# Fitting a nanobody to a bacterial nucleotidyltransferase domain

The surface this nanobody covers spans a helix face, neighboring strands and several loops, mixing charged and nonpolar side chains. It belongs to a bacterial polymerase beta nucleotidyltransferase domain-containing protein.

Target: MVIMENVHQKIDTMVKRIVSEFHPLKIILFGSHACGSANFDSDVDLLIVMDTKGSKRKQAAKIDASLADRDIPLDLIVVTPQEFEQYQDIAGHILYPAVRQGRVLYENSA

Starting nanobody: QVQLVESGGGLVQAEGSLRLSCLVSGDIGSIYTMGWYRQAPGKQREFVARINFLGRINYADSVRGRFTISKDNSKKTLYLQMGSLQPEDTAVYYCRLRNYYDYWGQGTQVTVSS

All structures and outcomes here are computed predictions, unconfirmed by experiment. Numbering is sequential along each chain, not an antibody scheme. Each step alters the template, the best design so far.

## N52H/D102S

Q: Binder Asn52 (CDR2) and Asp102 (CDR3) only graze target Asp64 and Gly92, respectively. Does replacing them matter?

A: The variant scores far below the template and cannot be placed reliably. Such faint contacts do not explain the loss.

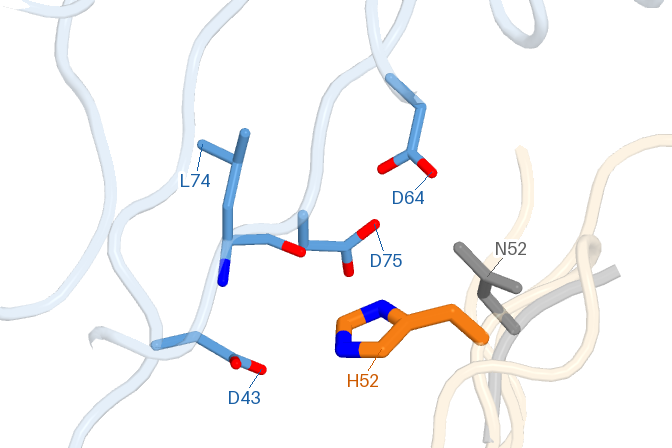
N52H, old side chain gray and new orange, with target Asp43, Asp64, Leu74 and Asp75 in blue. In every panel, a dashed line is a polar contact in that particular model; the discussion ignores those that don't recur across predictions.

## F53Q/N58L

Q: In CDR2, Phe53 rests on target Arg57, and Asn58 on target Pro73. What if the first turns polar and the second nonpolar?

A: Predicted affinity falls sharply, leaving no dependable pose. Losing a ring against arginine may be costly, but neither change is isolated.

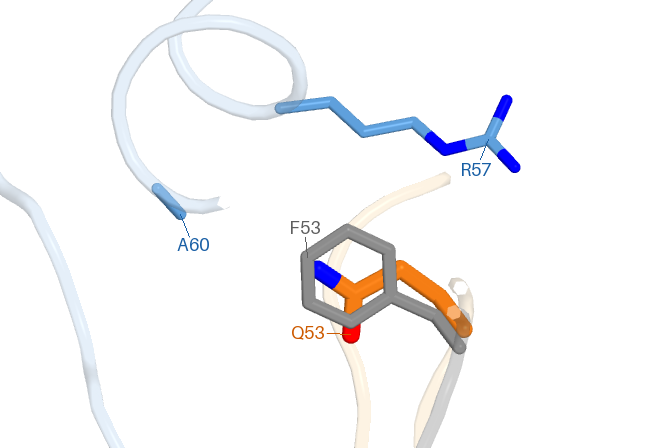
F53Q beside target Arg57 and Ala60.

## R98P

Q: Arg98 in CDR3 forms salt bridges with target Asp45 and Asp75 and lies against target Phe30 and Ile94. What does proline do?

A: The variant is far less likely to bind, by the model, and its placement is uncertain. Proline removes the charge, probably breaking those bridges, and may distort the loop.

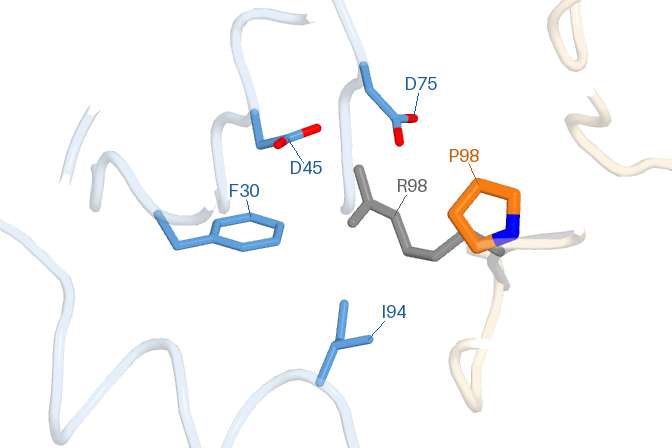
R98P laid onto the template's pose, with target Phe30, Asp45, Asp75 and Ile94.

## I31T/Y100A

Q: Ile31 in CDR1 touches target Lys56 and Arg57. Tyr100 in CDR3 covers target Ile77, Val79, His93 and Ile94, hydrogen-bonding to Lys56 and the Val78 and Ile94 backbones. What if both shrink?

A: Predicted affinity falls. Binder Thr31 keeps only target Arg57, while binder Ala100 keeps target His93 and the Ile94 backbone bond. The missing ring is a plausible cause.

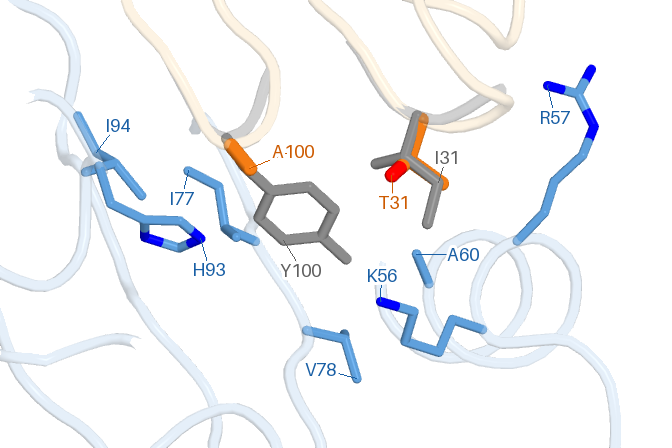
I31T/Y100A with target Lys56, Arg57, Ile77, Val78, His93 and Ile94.

## T33S/N52D

Q: Thr33 in CDR1 hydrogen-bonds to target Asp75, and binder Asn52 brushes target Asp64. How do serine and aspartate compare?

A: They score below the template. Binder Ser33 hardly reaches target Asp75, binder Asp52 has no steady partner, and CDR1 contacts rearrange. Repulsion from target Asp64 may contribute.

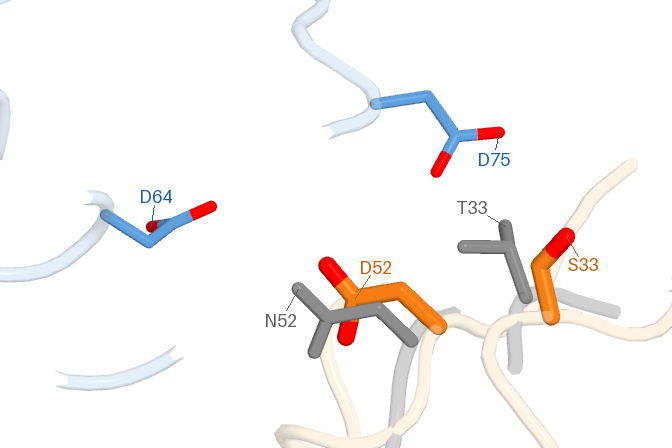
T33S/N52D near target Asp64 and Asp75.

## F53G/Y100R

Q: Binder Phe53 meets target Arg57, and binder Tyr100 covers the patch around target Ile77. What happens with glycine and arginine?

A: Predicted affinity falls steeply, and no trustworthy pose emerges. Removing both rings probably sacrifices packing at separate sites.

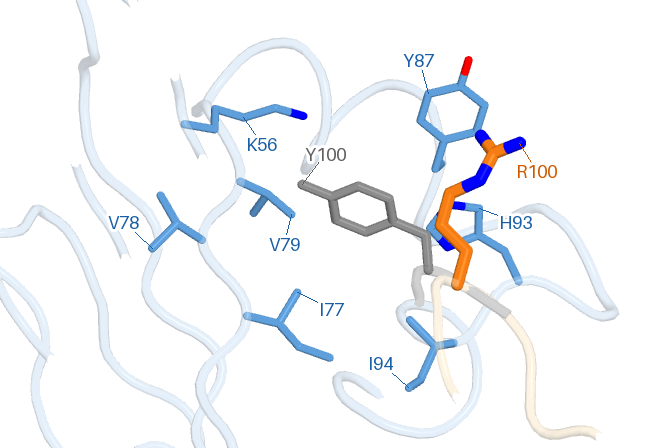
Y100R with target Lys56, Ile77, Val79, His93 and Ile94.

## I31R/R96L

Q: Binder Ile31 leans on target Lys56 and Arg57, while Arg96 in CDR3 has no steady contact. What if one position gains arginine and the other loses it?

A: The design scores far below the template, with no reliable placement. The basic target helix may repel the new arginine, or binder Arg96 may support its own loop.

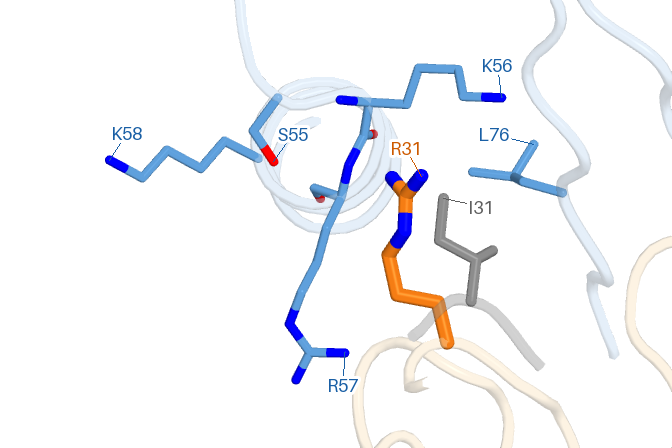
I31R laid onto the template's pose, with target Lys56, Arg57 and Lys58.

## S30D/N58D

Q: Ser30 in CDR1 makes a backbone hydrogen bond to target Arg57, and binder Asn58 touches target Pro73. What do aspartates bring?

A: Predicted affinity rises, and this becomes the template. Both contacts persist, and framework Tyr37 and Phe47 reach target Asp43, though binder Arg56 loses its salt bridge to target Asp64. Negative charge may suit nearby target Arg57 and Arg70.

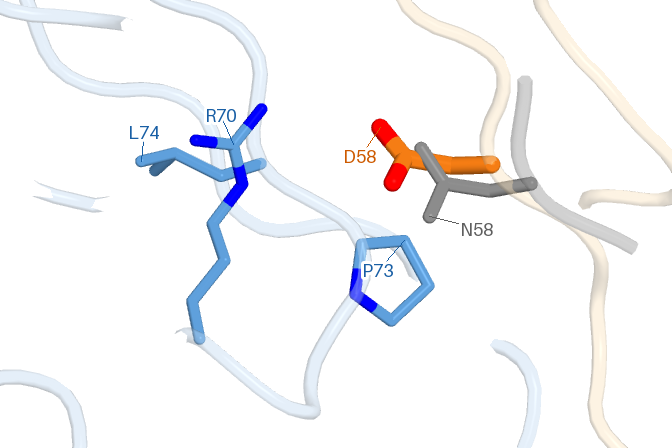
N58D with target Arg70, Pro73 and Leu74.

## D30S/L54V

Q: Binder Asp30 bonds through its backbone to target Arg57, and Leu54 in CDR2 touches target Ala61 and Asp64. What if serine returns and leucine shortens?

A: The variant scores about level, so the template stays. Binder Ser30 rests against target Arg57, and binder Val54 keeps only target Ala61. Binder Phe53 also reaches that alanine, perhaps compensating.

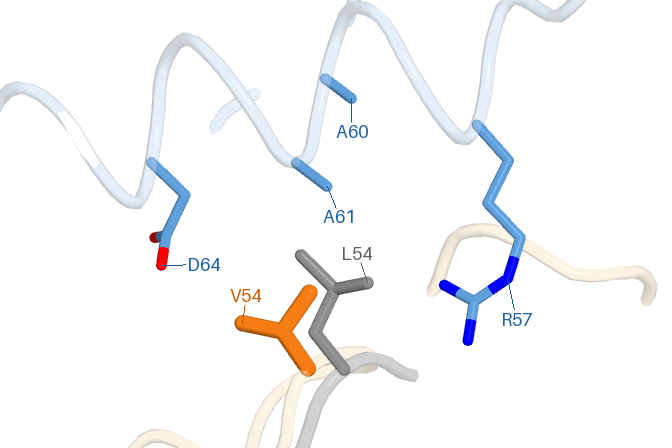
L54V with target Arg57, Ala60, Ala61 and Asp64.

## Y32I

Q: Tyr32 in CDR1 has no lasting target contact. Does isoleucine make a difference?

A: This design is more likely to bind, by the model, and becomes the template. Binder Ile32 settles against target Ile77, and the backbone bond to target Arg57 passes from binder Asp30 to Ile31. A compact nonpolar side chain seems to fit this strand better.

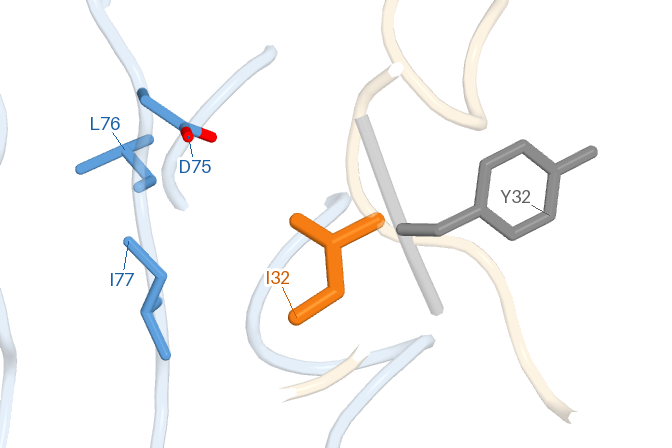
Y32I with target Asp75, Leu76 and Ile77.

## R50K/R56D

Q: In CDR2, Arg50 forms a salt bridge with target Asp43 and touches Asp75, while Arg56 bonds to the target backbone at Ala68 and Arg70. What if one charge is kept and the other reversed?

A: Predicted affinity falls a long way. Binder Lys50 bonds only to the backbone of target Leu74, and binder Asp56 disengages. Arginine's reach and hydrogen-bond donors probably matter at one or both sites.

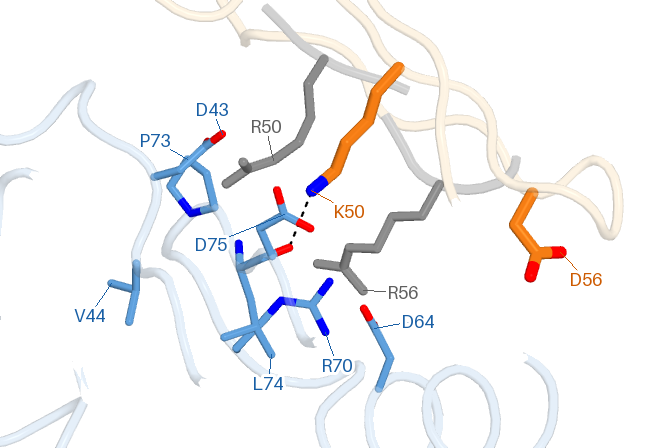
R50K/R56D with target Asp43, Asp64, Arg70, Leu74 and Asp75.

## F53A

Q: Binder Phe53 now lies across target Arg57, Ala60 and Ala61. How does alanine fare?

A: It scores far below the template. Binder Ala53 has no steady contact, and binder Ile31 loses its bond to target Arg57. This lone change suggests the ring is needed to fill the space above the helix's small alanines.

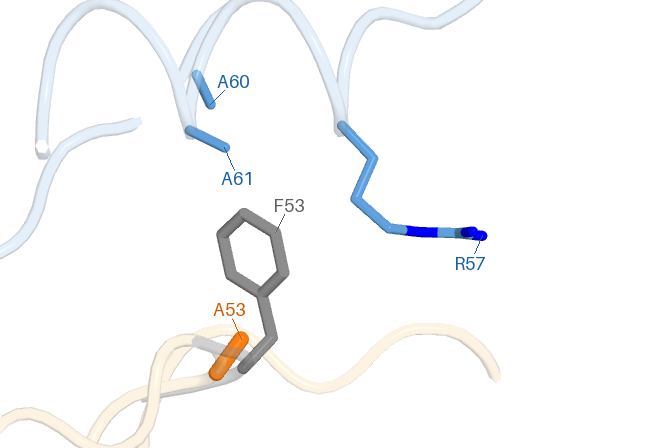
F53A with target Arg57, Ala60 and Ala61.

## D58G/Y59P

Q: Binder Asp58 sits against target Pro73, which binder Tyr59 only skims. What do glycine and proline do?

A: Predicted affinity holds roughly steady, and the template is kept. Both new residues merely graze target Pro73, while binder Arg56 trades its bonds to the target backbone for a salt bridge with target Asp64, possibly offsetting the lost packing.

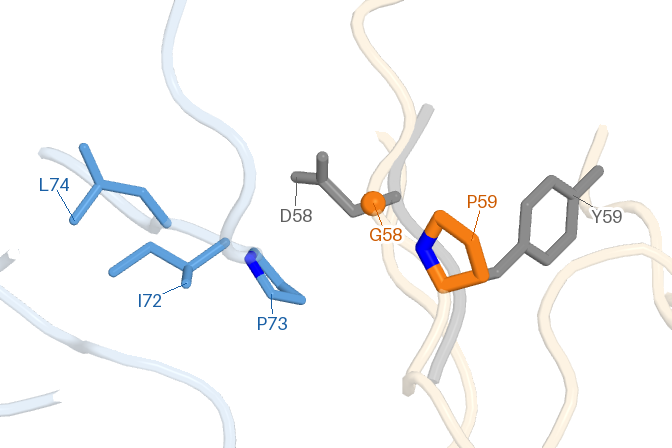
D58G/Y59P with target Ile72, Pro73 and Leu74.

## Y101S

Q: Tyr101 in CDR3 rests on target Gly92 and His93. What follows from serine?

A: The variant is about as likely to bind, by the model, and is not carried forward. Binder Ser101 hydrogen-bonds to the backbone of target Gly92, which may make up for the ring.

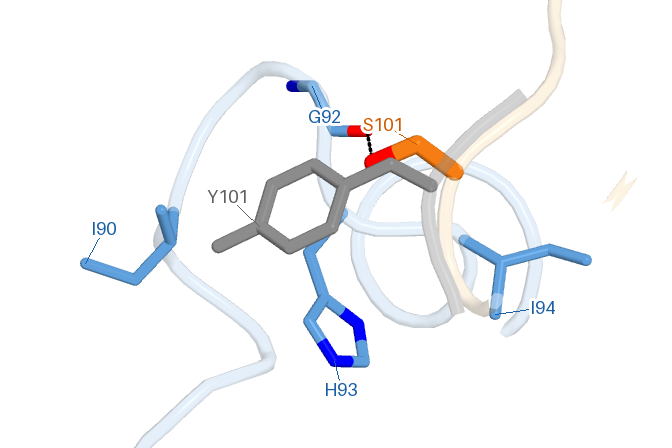
Y101S with target Ile90, Gly92, His93 and Ile94.

## R56Y/R98I

Q: Binder Arg56 holds the target backbone at Ala68 and Arg70, and binder Arg98 bridges target Asp45 and Asp75. What if both become neutral?

A: Predicted affinity falls heavily, with no credible pose. As with R98P, lost salt bridges are a likely cause, though R56Y may share the blame.

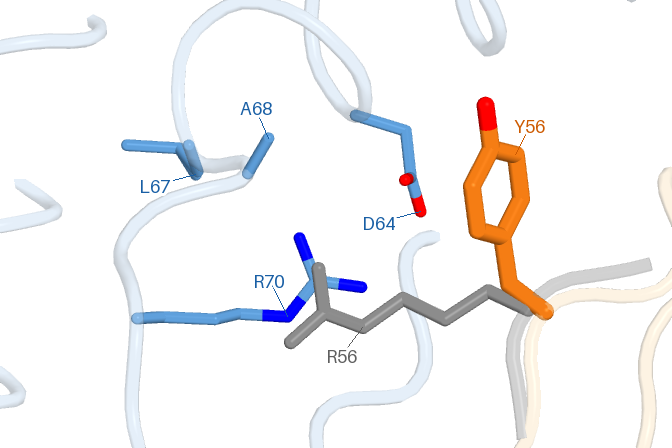
R56Y laid onto the template's pose, with target Asp64, Leu67, Ala68 and Arg70.

## Y59H

Q: Binder Tyr59 scarcely reaches target Pro73. How does histidine compare?

A: It scores about the same, and the template stands. Binder His59 makes no steady contact, suggesting a peripheral position.

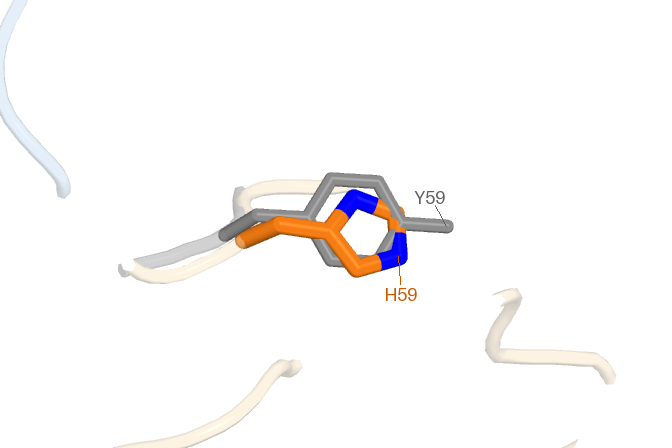
Y59H, with no target residue close enough to draw.

## R56D/Y100F

Q: Binder Arg56 bonds to the target loop at Ala68 and Arg70, and binder Tyr100 to the backbone of target Val78. What if the charge flips and the hydroxyl goes?

A: By the model, this variant is far less likely to bind, and its pose is unresolved. Neither new side chain can donate those hydrogen bonds, so either change could be responsible.

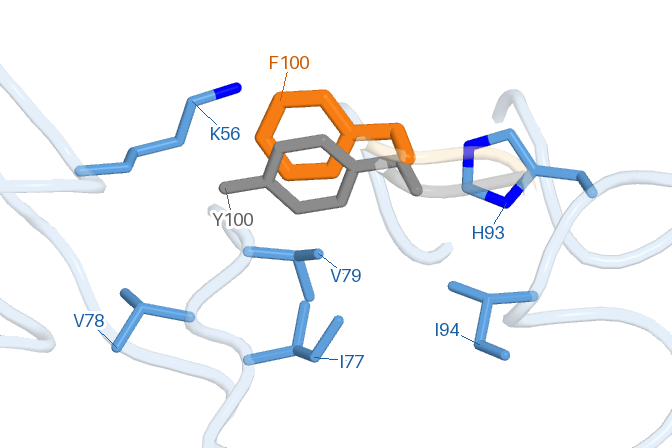
Y100F with target Lys56, Ile77, Val78, Val79 and Ile94.

## I31T/T33S

Q: Binder Ile31 bonds through its backbone to target Arg57, and binder Thr33 hydrogen-bonds to target Asp75. How do these previously tried changes behave together?

A: The pair scores above the template and replaces it. Both bonds survive, and binder Asp58 gains one to the backbone of target Leu74. The earlier losses may have come from the accompanying changes, or Y32I may have altered what CDR1 needs.

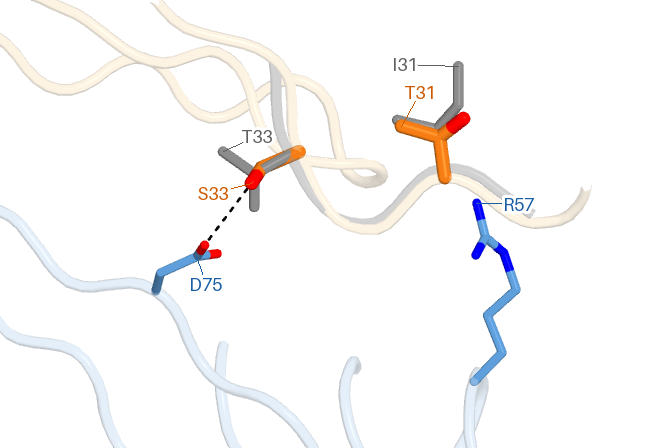
I31T/T33S with target Arg57 and Asp75.

## Y100F/Y101Q

Q: Binder Tyr100 lies on target Ile77 and Val79 and bonds to the Val78 backbone, while binder Tyr101 touches target Gly92 and His93. What do phenylalanine and glutamine do?

A: Predicted affinity falls sharply. Binder Phe100 loses those strand contacts, touching target His93 and keeping its backbone bond to Ile94. Binder Gln101 retains only target Gly92. Since Y101S is tolerated, the missing hydroxyl at position 100 is the likelier cause, though it is not isolated.

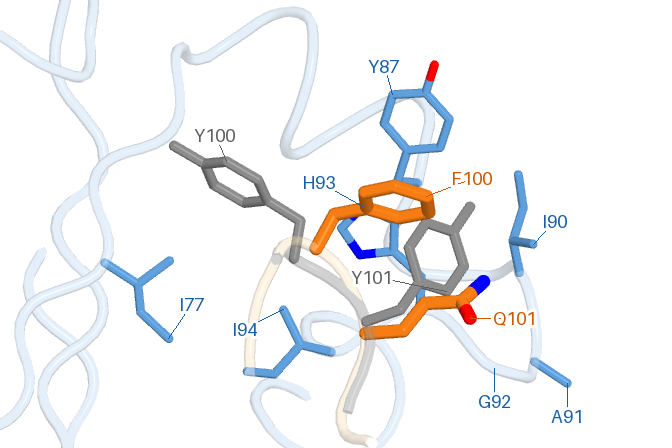
Y100F/Y101Q with target Ile77, Gly92, His93 and Ile94.

## What this target wants from a binder

The best design carries S30D/I31T/Y32I/T33S/N58D and scores far above the start, with a confidently predicted interface.

Final nanobody: QVQLVESGGGLVQAEGSLRLSCLVSGDIGDTISMGWYRQAPGKQREFVARINFLGRIDYADSVRGRFTISKDNSKKTLYLQMGSLQPEDTAVYYCRLRNYYDYWGQGTQVTVSS

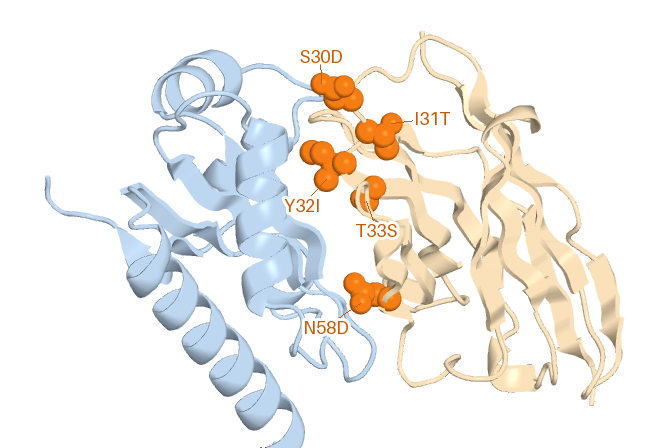
The final complex, target pale blue and binder pale orange, with changed side chains as orange spheres.

The predictions favor arginines facing the target's acids: binder Arg98 at target Asp45 and Asp75, and probably binder Arg50 at target Asp43. Binder Arg56 appears useful as a donor to the target backbone at Ala68 and Arg70. They also favor rings, with binder Phe53 on the target helix and binder Tyr100 on target Ile77 and Val79, its hydroxyl reaching the Val78 backbone.

In CDR1, the model prefers nonpolar Ile32 against target Ile77, flanked by small polar Thr31 and Ser33. Binder Asp30 and Asp58 help when introduced together, though neither seems essential, and binder positions 54, 59 and 101 allow some variety.

The predictions argue against stripping those rings or arginines. More tentatively, since the evidence comes from paired changes, they disfavor arginine at binder position 31, histidine or aspartate at 52, aspartate at 56 and phenylalanine at 100.